Side-chain changes in a minibinder against a mycobacterial PE domain-containing protein

The target was a PE domain-containing protein from Mycobacteriaceae.

Target sequence: MPINSEFSMQPSDVMEAAGQLDALADRIDKVMAVEAPNLTVVAAGRDEVSQRVASTLNDVHTGFADSAGKGSNEAREIAATLRAHTQNVLDSENDFAV

Starting binder sequence: QSLSASLKALKAILKAAKDSKKELTSFFKFFFKIIKDDEELREELEKKKKRLSETFDKVEELAILEILLVEALISGDFDFEEEFEEFEKR

Backbone model:
Amino acid sequence: MPINSEFSMQPSDVMEAAGQLDALADRIDKVMAVEAPNLTVVAAGRDEVSQRVASTLNDVHTGFADSAGKGSNEAREIAATLRAHTQNVLDSENDFAV
Amino acid sequence: QSLSASLKALKAILKAAKDSKKELTSFFKFFFKIIKDDEELREELEKKKKRLSETFDKVEELAILEILLVEALISGDFDFEEEFEEFEKR
């Protein structure tokens, strides 16, 4: 009895979904690599307000880049989870001899 | 980098975050339909989906707020101290 007919997902569909998530992660990483250098703000003046604005914006940009990196890593983790489940399904099909 | 260059970069990042959220919404809607009989996988992916959605929601929210602040700084017509304090709390 083929296990694929009992399962609502096909291994090839899951592998395509994993690839789409990796592509999403790669696109986020590329956007951040292109744009992050442009996020650094040089203070408009030497007064305390101008210096505080620049410092705060640059700190926020750092935290925000970290969050985007977490997002791309989380997408890759989901892709890895999908691939692991595909392998488990394939292993179960091979064990179906009883 | 100038505020104008920073603004352009922020808008590009905002667009990428919005596009990513749209793609993820479509992806998970389709995928959960496919795996509806695998409750263990479904529960695991629901948790990961929630984390990922929250991460991109935060990126989008911060990008929107920062764009508004930078636009106000460029135009010079805003209550800088009040708006900047609200921004720092996010």
């Amino acid at each position: 009895m083929p296990i694929n007919s009992e399962f609502s997902m096909q291994p090839s569909d899951v592998m395509e979904a994993a690839g789409q998530l990796d592509a999403l992660a790669d696109r986020i990483d590329k956007v951040m690599a292109v744009e992050a250098p442009n996020l650094t703000v040089v203070a408009a003046g030497r007064d305390e307000v101008s210096q505080r604005v620049a410092s705060t914006l640059n700190d926020v940009h750092t935290g925000f880049a970290d969050s985007a990196g977490k997002g791309s890593n989380e997408a890759r983790e989901i892709a890895a989870t999908l691939r692991a489940h595909t392998q488990n399904v394939l292993d179960s099909e091979n064990d179906f001899a009883v | 980098q100038s505020l104008s260059a920073s603004l352009k970069a922020l808008k590009a990042i905002l667009k990428a975050a919005k596009d990513s959220k749209k793609e993820l919404t479509s992806f998970f809607k389709f995928f959960f339909k496919i795996i509806k009989d695998d409750e263990e996988l479904r529960e695991e992916l629901e948790k990961k989906k929630k984390r990922l959605s929250e991460t991109f929601d935060k990126v989008e929210e911060l990008a929107i707020l920062e764009i508004l602040l930078v636009e106000a700084l460029i135009s010079g017509d805003f209550d800088f101290e009040e708006e900047f304090e609200e921004f720092e709390k996010r």

All structures and outcomes here come from computation, and no affinity was measured.

Variant 1 introduced I34V into the starting binder, which served as the reference. Predicted binding was essentially unchanged. In helix 1, valine lay against target M9 as isoleucine had and kept a backbone hydrogen bond with target S8, so the extra carbon appeared dispensable. The change was not kept.

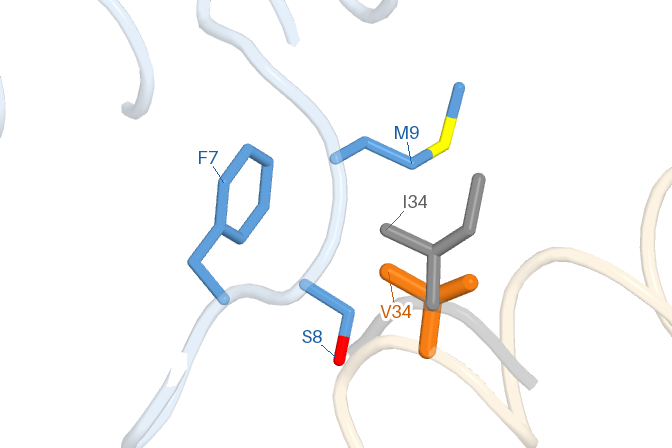
I34V near target F7, S8 and M9, with the old side chain in gray, the new one in orange and target residues in blue. Throughout, dashed lines are the polar contacts of just the one model drawn; the text follows the consensus of the predictions, so the two can differ.

Variant 2 combined E23D and E66M and was predicted to bind worse. The shorter D23 in helix 1 still formed a salt bridge with target R27. In helix 2, E66 had touched target L57 and hydrogen-bonded to target H61, whereas methionine settled against target V60 and F64. Losing the polar link may have mattered, but the changes were not tested separately.

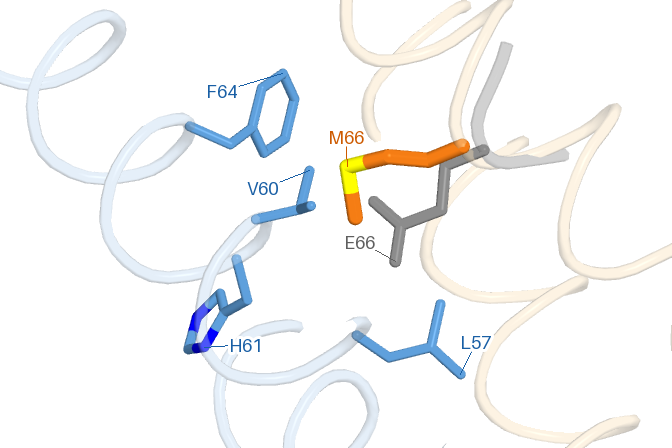
E66M with target L57, V60, H61 and F64.

With S6Y, variant 3 had about the same predicted affinity as the reference. The helix 1 serine had only grazed the target, while tyrosine covered target L39 and V41 and hydrogen-bonded to the backbone of target L57. Binder Q1 and L3 lost their contacts, however, which may have cancelled the gain. The reference stayed.

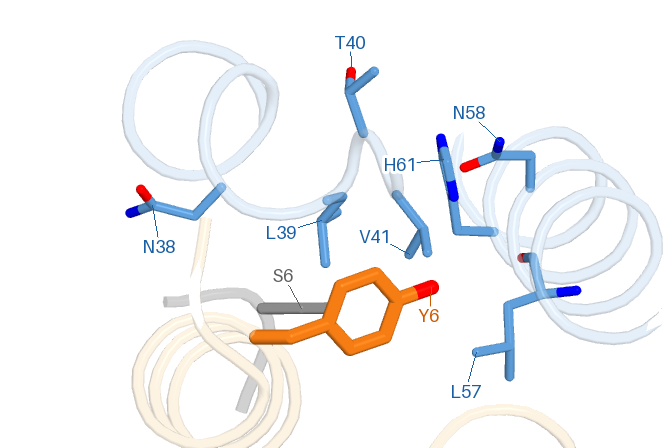
S6Y with target N38, L39, V41 and L57.

Variant 4 carried K58T, E66D, L73Y and F87W, and predicted binding was again about level. Position 58 remained marginal, and D66 preserved a hydrogen bond to target H61. Y73 made fuller contact with target V53, but W87 in helix 3 lost the hold that phenylalanine had on target V60. Gains and losses may have balanced, and none of the changes was retained.

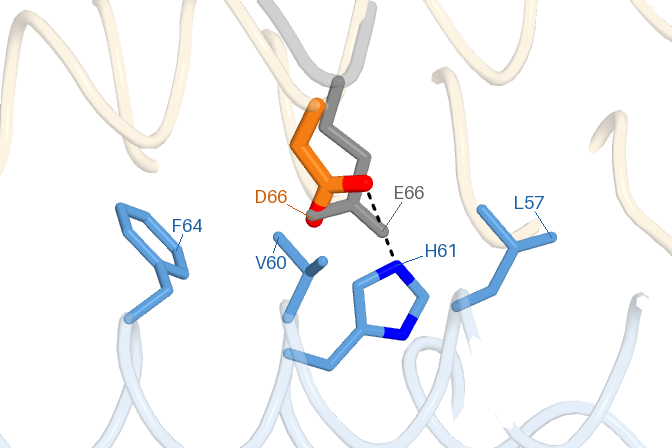
E66D with target L57, V60, H61 and F64.

In variant 5, Q1E was predicted to impair binding. The terminal glutamine had rested on target N38 and shared a backbone hydrogen bond with target T40. Glutamate made no lasting contact, suggesting that a negative charge did not suit this end of the binder.

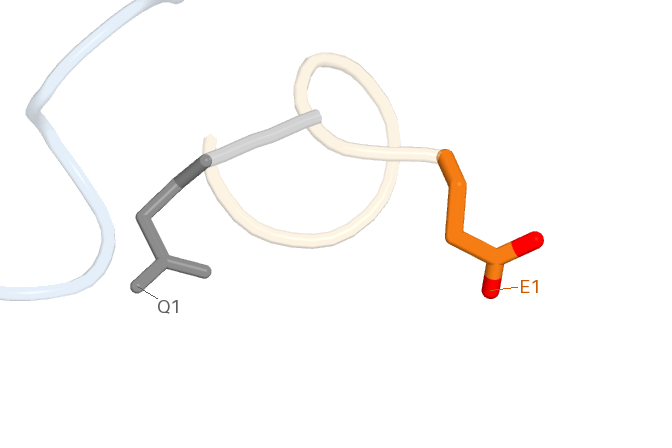
Q1E, with the old binder laid onto the new pose and no target residue near enough to draw.

Variant 6 made the change L41F, and predicted affinity rose. In helix 2, leucine had contacted only target H85, whereas phenylalanine also reached target T81 and L82. The broad ring probably buried more of this stretch of target helix. This variant became the reference.

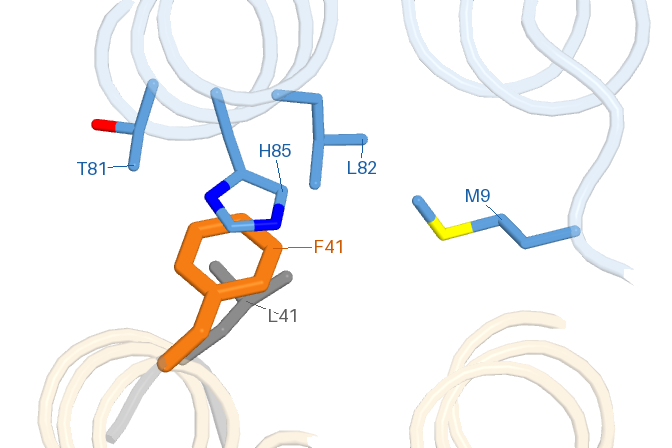
L41F with target T81, L82 and H85.

Variant 7, K48F, was a much poorer predicted binder. The helix 2 lysine had lain along target I78 and T81, and phenylalanine kept only I78. Binder V59 also separated from target A68. A rigid ring may have fitted less well than a flexible chain, although these modest losses did not explain the size of the drop.

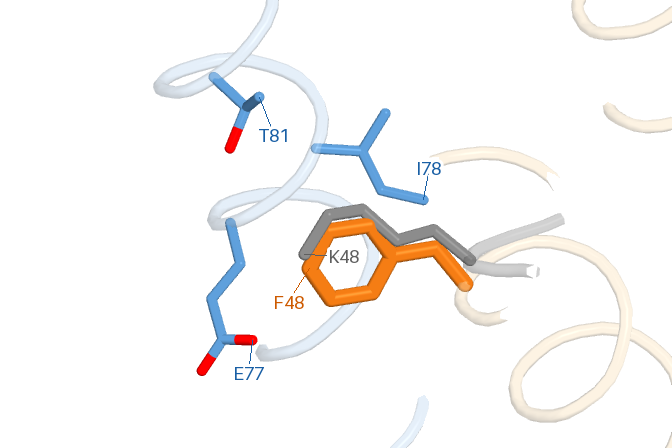
K48F with target E77, I78 and T81.

Variant 8 brought together F27Y, F41N, R51N and K58T, and predicted affinity fell sharply. The small, polar N41 gave up most of the ring's contact with target T81, L82 and H85, and N51 lost arginine's salt bridge to target E74. Y27 stayed on target L21 but exchanged A17 for Q20, while T58 stood clear. The losses at 41 and 51 were plausible causes, though neither was isolated.

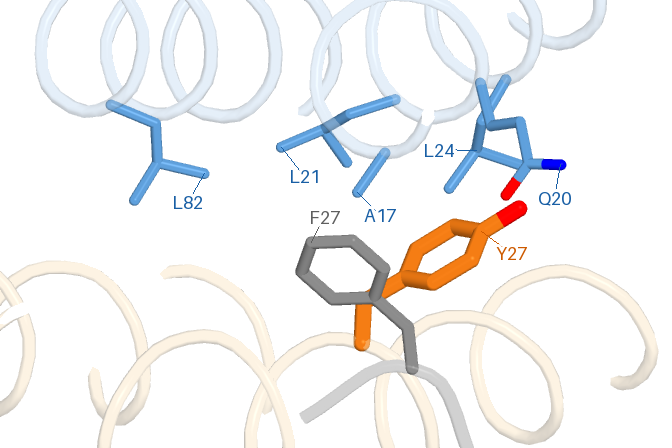
F27Y with target A17, Q20 and L21.

Variant 9 paired K48F with E81D and was predicted to bind far worse. Binder position 81 had hardly engaged the target to begin with. F48 touched target E77, I78 and T81, but binder F28 and L52 came away from I78, and binder D38 lost its hydrogen bond to target H85. The ring may have disturbed the surrounding fit.

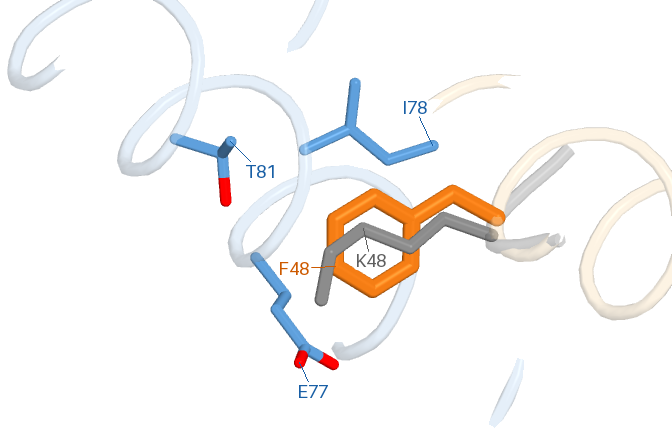
K48F with target E77, I78 and T81.

In variant 10, D38L greatly reduced predicted binding. The aspartate, in the loop between helices 1 and 2, had hydrogen-bonded to target H85, which a leucine side chain cannot do. No reliable complex was obtained, so the loss of that bond could not be distinguished from an effect on the loop itself.

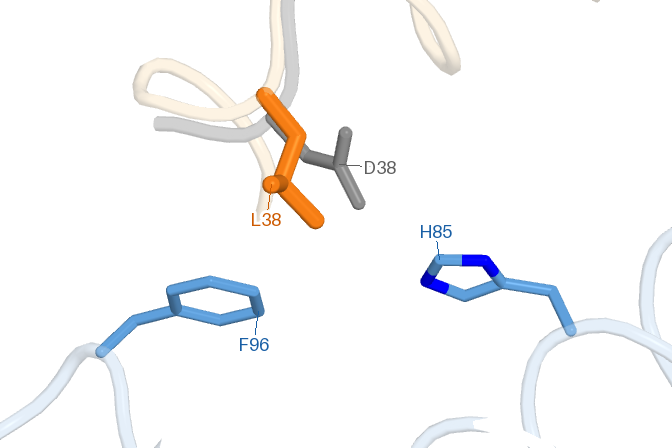
D38L with target H85 and F96.

Variant 11 contained A5R and L69I and left predicted binding about where it was. Arginine in helix 1 reached target N38 more fully than alanine had, while isoleucine in helix 2 largely withdrew from target L57. These shifts may have offset each other, and the reference was kept.

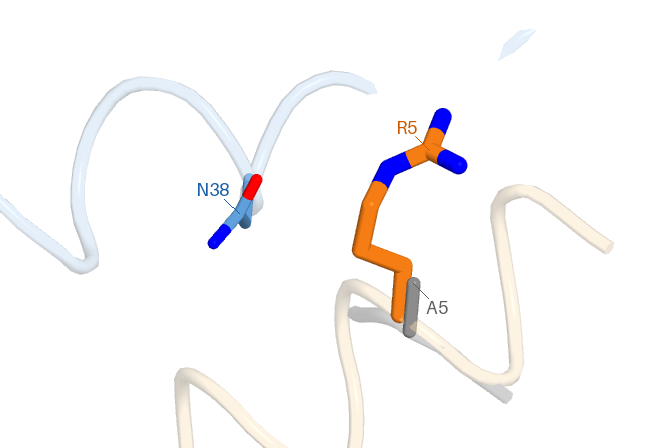
A5R with target N38.

For variant 12, with S20Y, K36Y, L45N and R51Y, predicted affinity fell steeply. In the reference, S20 had touched target L24, L45 had rested on target L82 and R51 had paired with target E74, while K36 made no regular contact. The changes added bulk, made a hydrophobic position polar and removed a charge pair. The resulting placement was too uncertain to single out a cause.

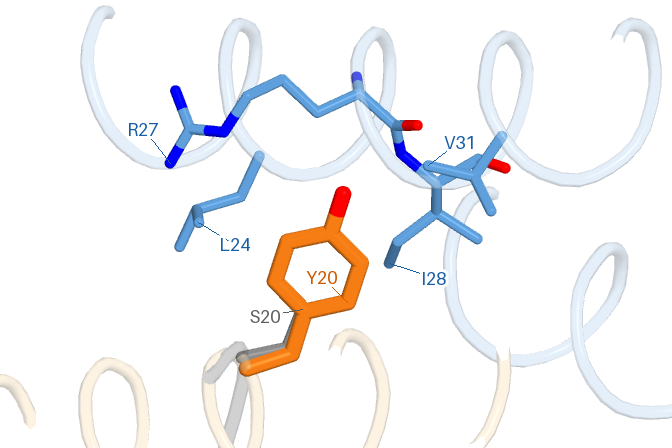
S20Y with target L24, R27, I28 and V31.

Variant 13 combined A12I, I34V, A63I and F87I and was predicted to bind better. I63 in helix 2 reached target F64, which alanine had not steadily touched in the reference. I12 stayed against target E35, V34 added target F7 and S8 to its contact with M9, and I87 kept target T56 but released V60. Hydrophobic filling beside F64 was a plausible contributor, and I34V alone had been neutral earlier, but no single change could be credited. All four passed into the new reference.

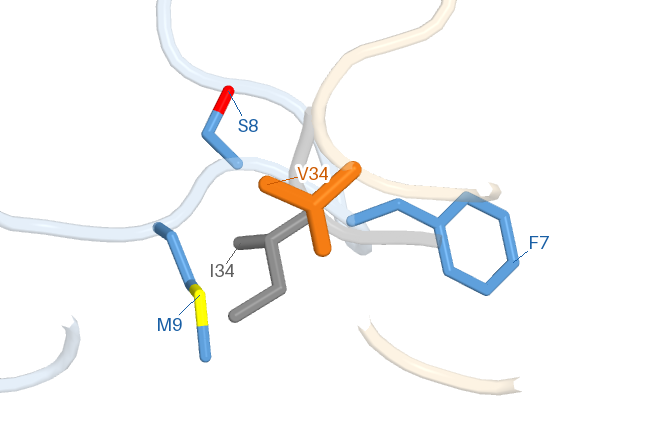
I34V with target F7, S8 and M9.

Variant 14 placed K48F on this reference, and predicted binding was strongly reduced. Phenylalanine touched target I78 and T81 just as lysine had, yet binder L45 left target L82, L52 left target I78 and S20 left target L24. Every variant with F48 had lost contacts elsewhere, suggesting that the ring interfered with the seating of helix 2.

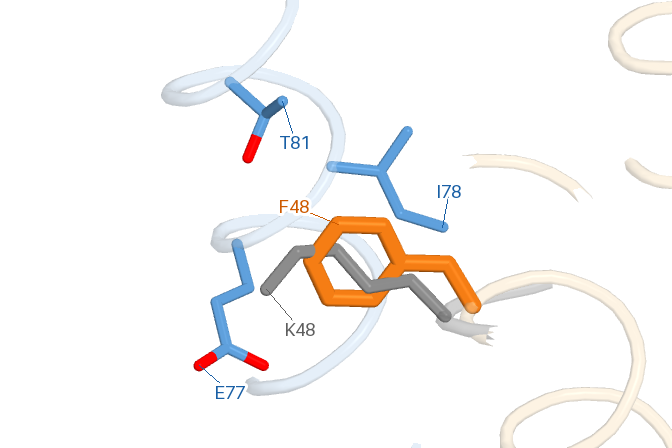
K48F with target E77, I78 and T81.

Variant 15, with E23P and E66M, was a far poorer predicted binder. Proline, which tends to disrupt helices, gave up the salt bridge to target R27 and the contact with target L24. The binder adopted a different pose, with M66 lying among target L21, L24, A25, I28 and A75, away from glutamate's site around L57, V60, H61 and F64. Either change could have prompted the move.

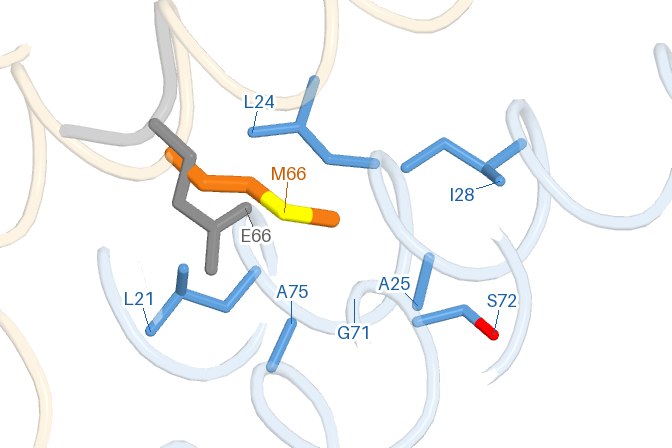
E66M with target L21, L24, A25, I28 and A75, the old binder laid onto the new pose.

In variant 16, F27L and F80L together were predicted to improve binding. L27 in helix 1 kept target A17 and L21 and added Q20, and nearby binder F30 now met target D13, V14 and A17. L80 in helix 3 retained target V49 and V53. The smaller side chain at 27 may have let helix 1 settle closer, although it was not tested alone. This variant became the reference.

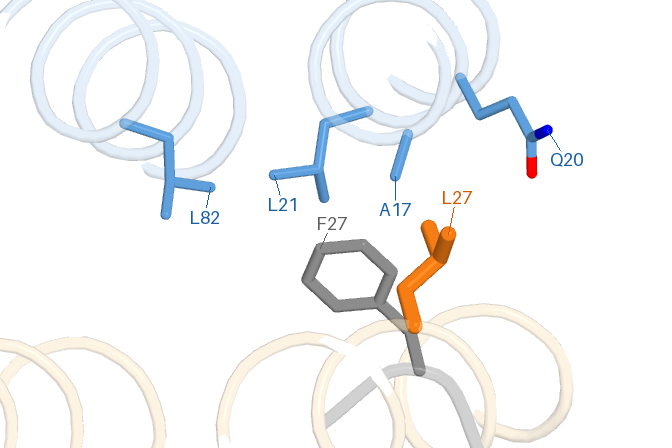
F27L with target A17, Q20 and L21.

Variant 17 carried S20Y, F28L, R51N and L62I, and predicted affinity fell. Y20 touched the same target residues as serine, L24 and I28, despite its bulk. L28 scarcely reached target I78, N51 lost the salt bridge to target E74, and I62 kept target F64 but not G63. Several small losses may have added up.

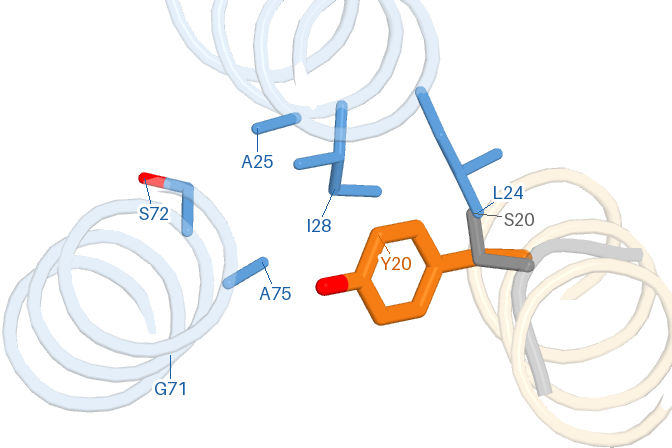
S20Y with target L24, A25 and I28.

The best design was therefore variant 16, carrying A12I, F27L, I34V, L41F, A63I, F80L and F87I. It was predicted to bind far better than the starting binder, with a confidently modelled interface.

Final binder sequence: QSLSASLKALKIILKAAKDSKKELTSLFKFFFKVIKDDEEFREELEKKKKRLSETFDKVEELIILEILLVEALISGDFDLEEEFEEIEKR

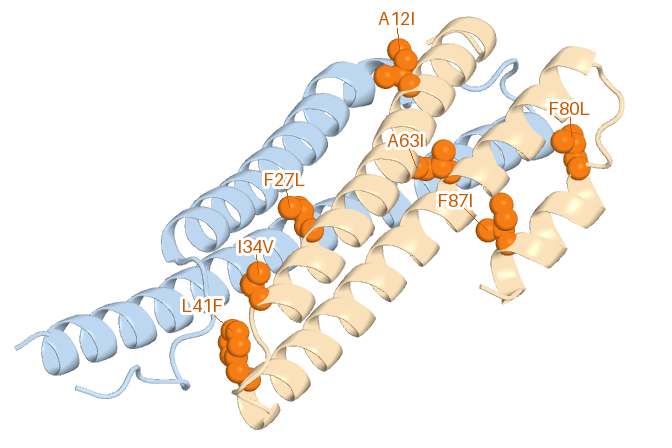
The final complex, with the target in pale blue, the binder in pale orange and side chains that differ from the start as orange spheres.

Overall, the predictions favored a long hydrophobic face against the target's helices. Binder L10 and I13 covered the region around target L39, L27 and F31 met target A17 and L21, F28 and L52 met target I78, and F56 met target L24 and I28. The clearest single gain came from an aromatic ring at binder 41, against target T81, L82 and H85. Medium-sized aliphatic residues at 27 and 80, and at 63 beside target F64, were favored as parts of combined changes.

The predictions also favored keeping binder D38 by target H85 and the flexible K48 along target I78. Leucine at 38 and phenylalanine at 48 were heavily penalized, and glutamate at 1 less so. Variants lacking an acid at binder 23 for target R27, arginine at 51 for target E74, or an acid at 66 for target H61 all fared worse, though always with other changes present. The same caveat applied to avoiding tyrosine at 20, proline at 23 and asparagine at 41 or 45.